Designing an antibody Fv against a Bacteroidota WYL domain-containing protein

An arginine in a target loop marked this site on a WYL domain-containing protein from Bacteroidota. Nearby lay a serine, strands bearing tyrosines, and helices with both polar and hydrophobic side chains. All structures and binding outcomes here came from computational prediction, and none was measured in an assay.

Target sequence: MPFNKEASIRYMIIDSCLTDRYKPFPSIFDLMEKCEVRLGKQFSVSTIQKDIKAMKEDEELGYMAPIRYSRSEDGYYYADENYTIKKVPLNSDEIESLEFAAGIL

Starting Fv: VH: QVQLQESGPGLVEPSGTLSLTCAVSGGSITDEDSLTWVRQTPGTGLEWIGEIFYDGKANYNPSLKSRVTISVDKSKNQFSLKLSSVIAADTAAYYCARFIFFELITFYWGQGTLVTVSS VL: DIQMTQSPSSLSASVGDRVSITCRASQNIYDLLNWYQQKPGKAPKLLINAATNLQSGVPSRVSGSGSGTDFTLTISSLQSEDFATYYCQQLKSTPFTFGQGTKVEIK

In silico complex, binder last:
């Protein structure tokens, strides 16, 4: 069974929320809800916060995403408004995650 | 390292205004912070009063909203509480606090100060 | 407002006992719940944030569990320094309400 495939899908979902110009500053609840709808299971606040930390800081993932948090907007944003993880080349684990999400087991 | 310290008068007359200041040291107030007031009595326990953000927006407990104002002074790295028309039931220990959401909902408390409403 | 119902209001136990304190939220708060210890004359001390995350310097005999509406703080082997009052607080939505407290007395 592939490991980290679900997390890689969550990273793509989080990125889609952070790049949505019509709904800026997605809250932790917005991120959790979108992940639940697309993956069919609930995720904790801690899980989503760890995903965000990995997108920001995990050198092995390589995103180094400029994610910040605004307390008054109660939401997350990219400090670089043109940023997306889609511009970062896919690694072999990300390719496997996309293949898994496409149902190629 | 960020430290919070309450100050202000410990005695307030009925119908007067309770006024407290929280000094923040060891770091600056940022837009990632919520600056919060909480009070405690033996009879009513812990009660969240309200919060203010760096941009001056505030949220108040509906039970106190008509009498409470929280403000921030960025140049002094301070925030304040005013509670008007006080009564004996407002006698409490008052705490300032710092709420940090992105650190897994962390809540850092000041030392607290007792305020007594009495003639 | 989200109501937090904490029980028991007090308990007496001996050193070495396992004790459990519960909080029930009036609606789903996910894992957005903190636990505090308070000793007389002191501010509350954060023990556990986000239902299960143990704060630095807190002994491993202290643990938190639960999500949704039902939450538990457990002290697996009570020590004399655990004599205190314990509170839960929800952080889902303002006002960030507290449980009413549980006083732990050591026999």
């Amino acid at each position: 069974m592939p490991f980290n495939k679900e997390a890689s899908i969550r990273y793509m979902i989080i990125d889609s929320c952070l790049t949505d110009r019509y709904k800026p500053f997605p809250s932790i609840f917005d991120l959790m809800e979108k992940c639940e709808v697309r993956l069919g299971k609930q995720f904790s606040v801690s899980t989503i916060q760890k995903d965000i930390k990995a997108m920001k800081e995990d050198e092995e993932l390589g995103y180094m995403a400029p994610i910040r948090y605004s307390r008054s907007e109660d939401g997350y944003y990219y400090a670089d408004e043109n940023y997306t993880i889609k511009k970062v080349p896919l690694n072999s684990d990300e390719i496997e995650s996309l293949e898994f999400a496409a149902g190629i087991l | 390292q960020v430290q919070l310290q309450e100050s202000g008068p410990g005695l307030v007359e009925p119908s007067g205004t309770l006024s407290l200041t929280c000094a923040v040291s060891g770091g600056s107030i940022t837009d990632e912070d919520s600056l919060t007031w909480v009070r405690q009595t033996p009879g009513t326990g812990l009660e969240w009063i309200g919060e203010i953000f760096y941009d001056g927006k505030a949220n108040y407990n509906p039970s106190l909203k008509s009498r409470v104002t929280i403000s921030v002074d960025k140049s002094k790295n301070q925030f304040s509480l005013k509670l008007s028309s006080v009564i004996a039931a407002d006698t409490a220990a008052y705490y300032c606090a710092r709420f940090i959401f992105f650190e897994l909902i962390t809540f850092y408390w000041g030392q607290g100060t007792l305020v007594t409403v009495s003639s | 407002d989200i109501q937090m119902t904490q029980s028991p209001s007090s308990l007496s136990a001996s050193v070495g006992d396992r004790v459990s304190i519960t909080c029930r939220a009036s609606q789903n708060i996910y894992d957005l719940l903190n636990w505090y210890q308070q000793k007389p004359g002191k501010a509350p001390k954060l023990l556990i944030n986000a239902a299960t995350n143990l704060q630095s310097g807190v002994p491993s005999r202290v643990s938190g569990s639960g999500s949704g509406t039902d939450f538990t703080l457990t002290i697996s082997s009570l020590q004399s320094e655990d004599f205190a009052t314990y509170y839960c607080q929800q952080l889902k939505s303002t006002p960030f309400t507290f449980g009413q407290g549980t006083k732990v007395e050591i026999k």

The prefixes H: and L: mark the antibody's heavy and light chains, and unprefixed residues belong to the target. Numbering runs sequentially along each chain. Each mutant was made from, and compared with, the best design so far, called the template.

1. Of the two, the template and the mutant with H:serine 34 to tyrosine and H:phenylalanine 53 to tyrosine, the better predicted binder was the template. H:Ser34 in CDR-H1 had rested against Arg71, and H:Phe53 in CDR-H2 against Arg71 and Ser72. The mutant had no reliable pose, so crowding around the arginine was only a possible explanation. Neither edit was kept.

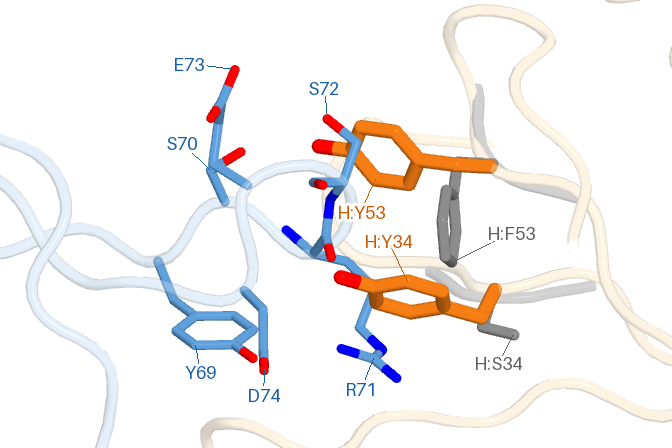
H:Ser34 to tyrosine and H:Phe53 to tyrosine, overlaid on the template's pose near Arg71 and Ser72, with old side chains gray, new ones orange and target residues blue. Dashes in these pictures mark polar contacts in a single prediction; the text counts only contacts that most of the models share.

2. Predicted engagement of the target by the mutant with H:aspartate 55 to glutamine and H:phenylalanine 101 to tyrosine waned sharply. H:Asp55 had hydrogen-bonded to Ser72. H:Phe101, in CDR-H3, had packed against Ile28 and Tyr69 and made a backbone hydrogen bond to Gln49. The mutant could not be placed with confidence, leaving it unclear whether the longer, neutral amide or the added hydroxyl was at fault. Both were discarded.

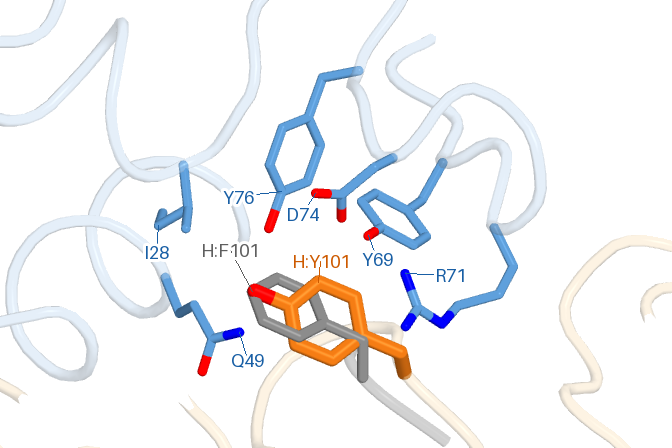
H:Phe101 to tyrosine, overlaid on the template's pose among Ile28, Gln49, Tyr69 and Arg71.

3. Owing to H:aspartate 31 to glutamate and H:phenylalanine 102 to glycine, the modelled complex strengthened. H:Glu31 kept the backbone hydrogen bond to Arg71 and also reached Tyr77, packing and hydrogen-bonding there. H:Phe102 had leaned on Tyr69, whereas H:Gly102 hydrogen-bonded through its backbone to Gln49 and Tyr76, perhaps because the loop could now approach more closely. H:Glu32 exchanged its salt bridge with Arg68 for packing on Tyr69, and H:Phe101 met Arg71 as H:Ser34 and H:Phe99 left it. This double mutant became the template.

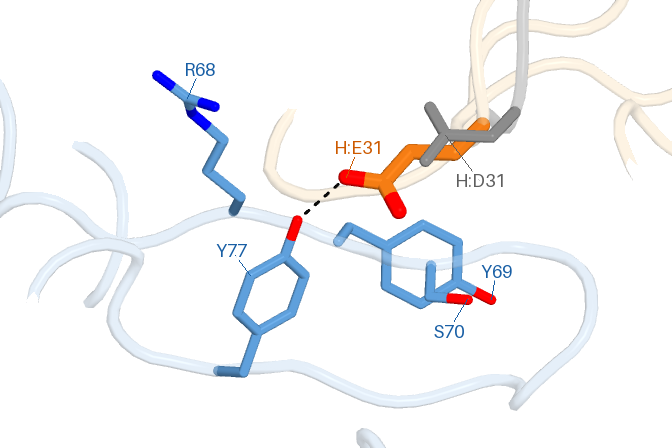
H:Asp31 to glutamate, beside Arg68, Tyr69 and Tyr77.

4. With H:glutamate 31 to tryptophan and L:aspartate 31 to glutamine in place, predicted binding was far weaker than for the template. H:Glu31 had engaged Arg71 and Tyr77. L:Asp31, in CDR-L1, had hydrogen-bonded to the backbone of Val45 and Ser46 and to the serine's side chain, a role that suits a short carboxylate at the start of a helix. No dependable pose emerged to show which replacement did the damage, and both were dropped.

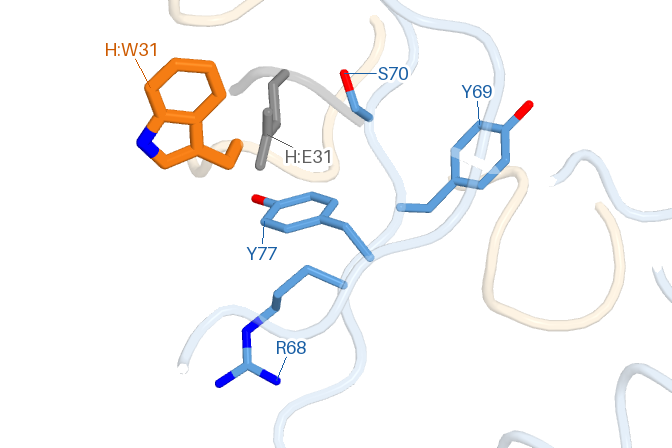
H:Glu31 to tryptophan, beside Arg68, Tyr69 and Tyr77.

5. For H:phenylalanine 53 to leucine together with L:lysine 92 to arginine, predicted affinity was improved. H:Leu53 lay against Arg71 and Ser72 as the ring had, and L:Arg92 in CDR-L3 took over the lysine's contact with Phe29. The unchanged partners did not explain the gain, although a smaller residue might have fitted the target loop better, and arginine can stack well on an aromatic ring. Both edits were carried forward.

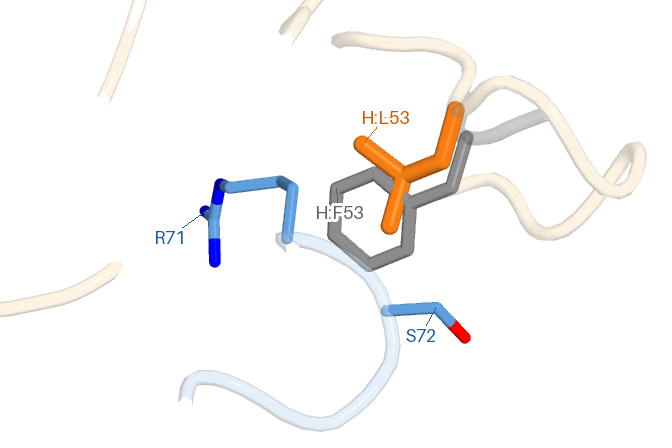
H:Phe53 to leucine, beside Arg71 and Ser72.

6. Between the template and the mutant with H:aspartate 55 to histidine, the better predicted binder was the template. The aspartate had hydrogen-bonded to Ser72, which the histidine only grazed, and H:Glu31 also lost its packing against Tyr77. A compact carboxylate seemed to suit the serine hydroxyl better than a bulkier ring did, so H:Asp55 stayed.

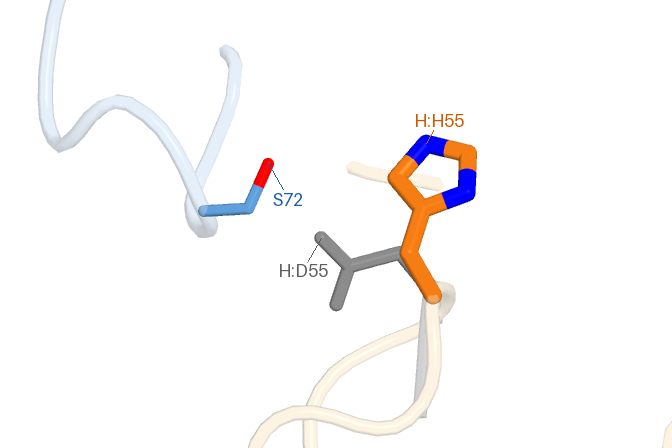
H:Asp55 to histidine, beside Ser72.

7. In the mutant with H:aspartate 33 to valine and H:glycine 102 to proline, predicted engagement of the target waned. H:Val33 lost the aspartate's faint contact with Arg71. H:Pro102 packed against Tyr69 and Tyr76 and kept the backbone hydrogen bond to Gln49, but not that to Tyr76. Proline stiffens a loop and lacks an amide hydrogen, which may have mattered, though the valine could also have contributed. The template was retained.

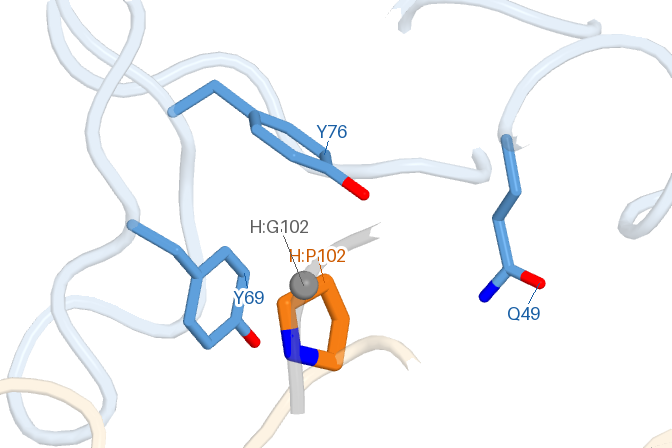
H:Gly102 to proline, among Gln49, Tyr69 and Tyr76.

8. After H:aspartate 33 to tryptophan and H:leucine 104 to histidine, the modelled complex stayed about as strong as before. Like the residues they replaced, H:Trp33 merely brushed Arg71 and H:His104 merely brushed Gln49, which probably explained the tolerance. Elsewhere, H:Phe101 shifted from Arg71 to Ile28, and H:Glu31 lost its backbone hydrogen bond to Arg71. Neither edit was adopted.

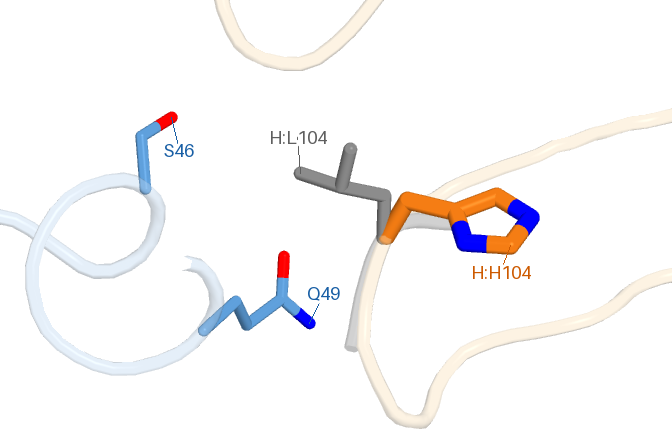
H:Leu104 to histidine, near Ser46 and Gln49.

9. With L:arginine 92 to methionine and L:phenylalanine 96 to glutamate in place, binding was predicted to be weaker than for the template. L:Met92 still packed against Phe29, and L:Glu96 formed a salt bridge with Arg71, which the phenylalanine had scarcely reached. That bridge may not have repaid the cost of burying a charge, or the loss of a cation beside Phe29 may have outweighed it. Both edits were set aside.

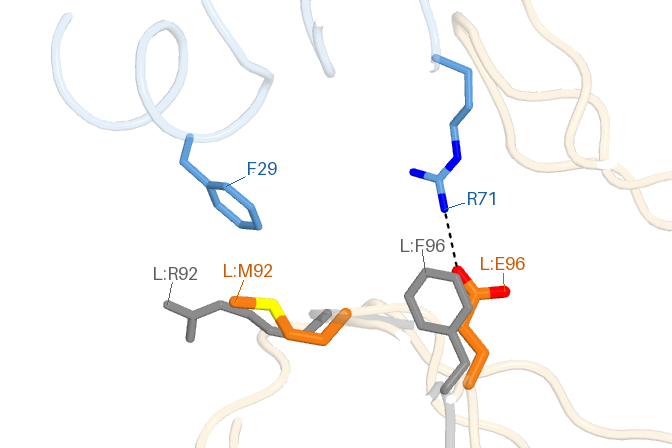
L:Arg92 to methionine and L:Phe96 to glutamate, with Phe29 and Arg71.

10. For H:leucine 53 to threonine, predicted affinity was improved. The threonine kept the leucine's contacts with Arg71 and Ser72. Around it, H:Ser34 returned to Arg71, while H:Lys57 packed against Ser72 and hydrogen-bonded to its backbone. A smaller, more polar side chain apparently let its neighbors close on the target loop, consistent with the earlier gain that included leucine and the loss that included tyrosine. This mutant became the template.

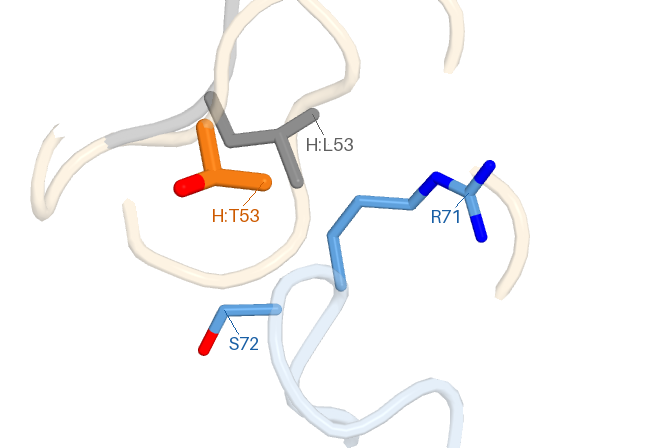
H:Leu53 to threonine, beside Arg71 and Ser72.

11. Of the template and the mutant with H:phenylalanine 101 to valine and H:glycine 102 to glutamate, the template was expected to bind better. H:Val101 kept Tyr69 and gained a backbone hydrogen bond to Gln49, but lacked the ring's contact with Arg71. H:Gly102 only skimmed Tyr69 and Tyr76 in this template, whereas H:Glu102 packed against both and hydrogen-bonded to Tyr76. Losing the ring or confining a charge among the tyrosines may have offset these additions. Neither edit was kept.

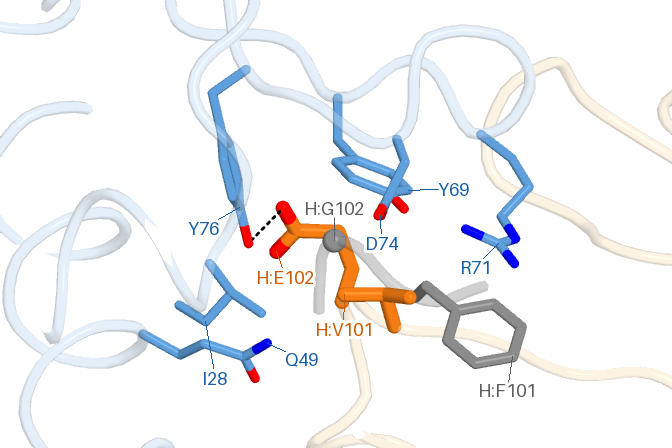
H:Phe101 to valine and H:Gly102 to glutamate, among Gln49, Tyr69, Arg71 and Tyr76.

12. Predicted engagement by the mutant with H:glutamate 32 to aspartate and H:glycine 102 to glutamate waned. The shorter H:Asp32 gave up packing on Tyr69 for marginal contact with Tyr69 and Arg71. H:Glu102 again lay against Tyr69 and Tyr76 and hydrogen-bonded to the latter, while H:Phe101 moved from Arg71 to Ile28. Its recurrence in a poorer mutant cast suspicion on H:Glu102, although it was never tested alone. The template stood.

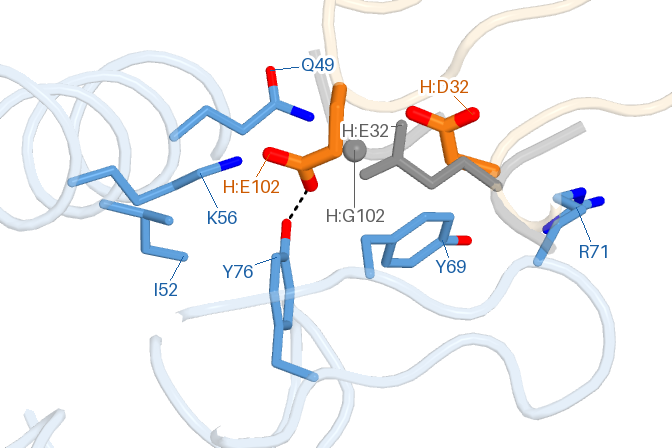
H:Gly102 to glutamate and H:Glu32 to aspartate, near Gln49, Tyr69, Arg71 and Tyr76.

13. Owing to L:aspartate 31 to phenylalanine, the modelled complex weakened greatly. The aspartate's hydrogen bonds to Val45 and Ser46 vanished, and the ring made only glancing contact with Val45. H:Gly102 regained a backbone hydrogen bond to Gln49, but H:Ser34 left Arg71. Together with the earlier mutant containing L:Gln31, this suggested that the start of the helix needed a short, negatively charged acceptor. L:Asp31 was retained.

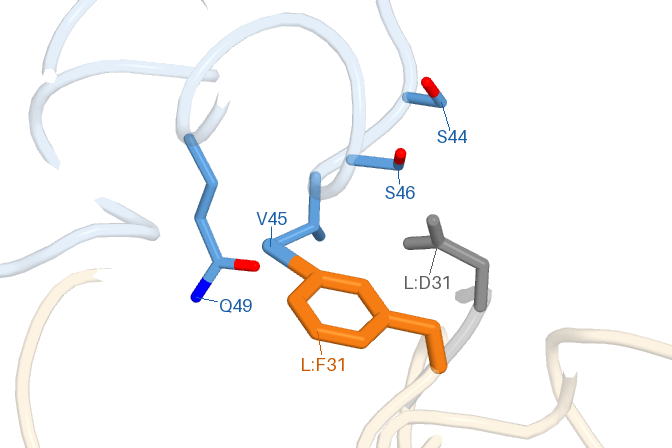
L:Asp31 to phenylalanine, beside Ser44, Val45 and Ser46.

14. With H:glutamate 31 to aspartate in place, predicted binding was about the same as for the template. The aspartate kept the hydrogen bonds to Arg71 and Tyr77, trading packing on Tyr77 for a salt bridge with Arg68. Since this reversal cost little, H:Gly102 had probably supplied the gain in mutant 3, although the background had changed since then. H:Glu31 remained.

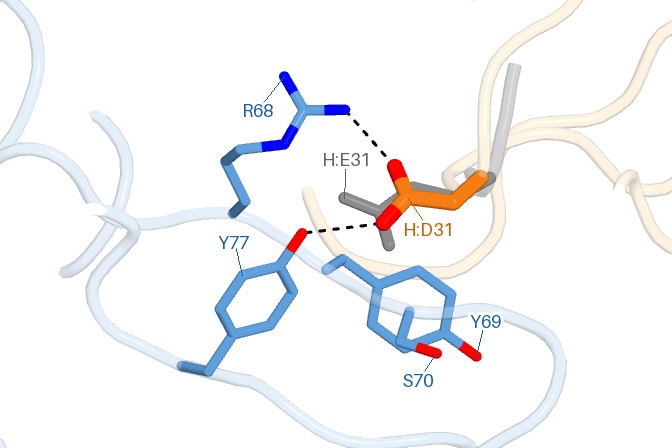
H:Glu31 to aspartate, beside Arg68, Tyr69 and Tyr77.

15. For L:tyrosine 30 to phenylalanine, predicted affinity was essentially unaltered. Either ring in CDR-L1 packed against Phe29, Met32 and Val45, so the hydroxyl seemed to add little on this hydrophobic patch. The tyrosine was left in place.

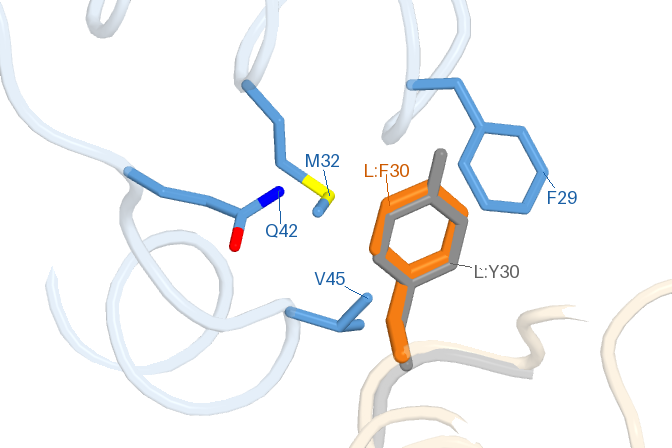
L:Tyr30 to phenylalanine, beside Phe29, Met32 and Val45.

The best design overall was mutant 10, which carried H:Glu31, H:Thr53, H:Gly102 and L:Arg92. Its interface was modelled with confidence, and it was predicted to bind far better than the starting Fv.

Final Fv: VH: QVQLQESGPGLVEPSGTLSLTCAVSGGSITEEDSLTWVRQTPGTGLEWIGEITYDGKANYNPSLKSRVTISVDKSKNQFSLKLSSVIAADTAAYYCARFIFGELITFYWGQGTLVTVSS VL: DIQMTQSPSSLSASVGDRVSITCRASQNIYDLLNWYQQKPGKAPKLLINAATNLQSGVPSRVSGSGSGTDFTLTISSLQSEDFATYYCQQLRSTPFTFGQGTKVEIK

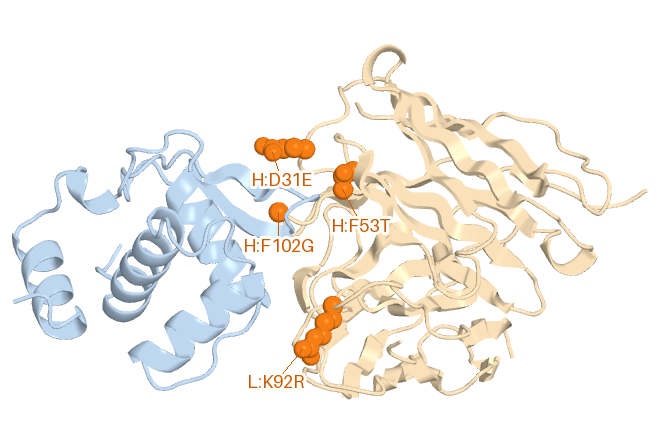
The whole final complex, with the target pale blue, the binder pale orange and side chains that differ from the start as orange spheres.

At the Arg71 and Ser72 loop, the predictions favored a close fit of compact, polar side chains: threonine at H:53, aspartate at H:55 and probably serine at H:34. H:Glu51 formed a salt bridge with Arg71 and H:Lys57 engaged Ser72, though neither was varied. Along the strands, they favored either acidic residue at H:31 for Tyr77 and, less certainly, glutamate at H:32 and phenylalanine at H:101 against Tyr69, with glycine at H:102.

On the helices, the predictions strongly favored aspartate at L:31 for Val45 and Ser46. The patch of Phe29, Met32 and Val45 accepted tyrosine or phenylalanine at L:30, supported by L:Leu32 and a long side chain, tentatively arginine, at L:92. The clearest things to avoid were an aromatic ring at L:31 and histidine at H:55, while paired edits also argued against added bulk at H:34 and H:53 and against proline or glutamate at H:102. An extra contact, even a salt bridge, did not guarantee stronger predicted binding.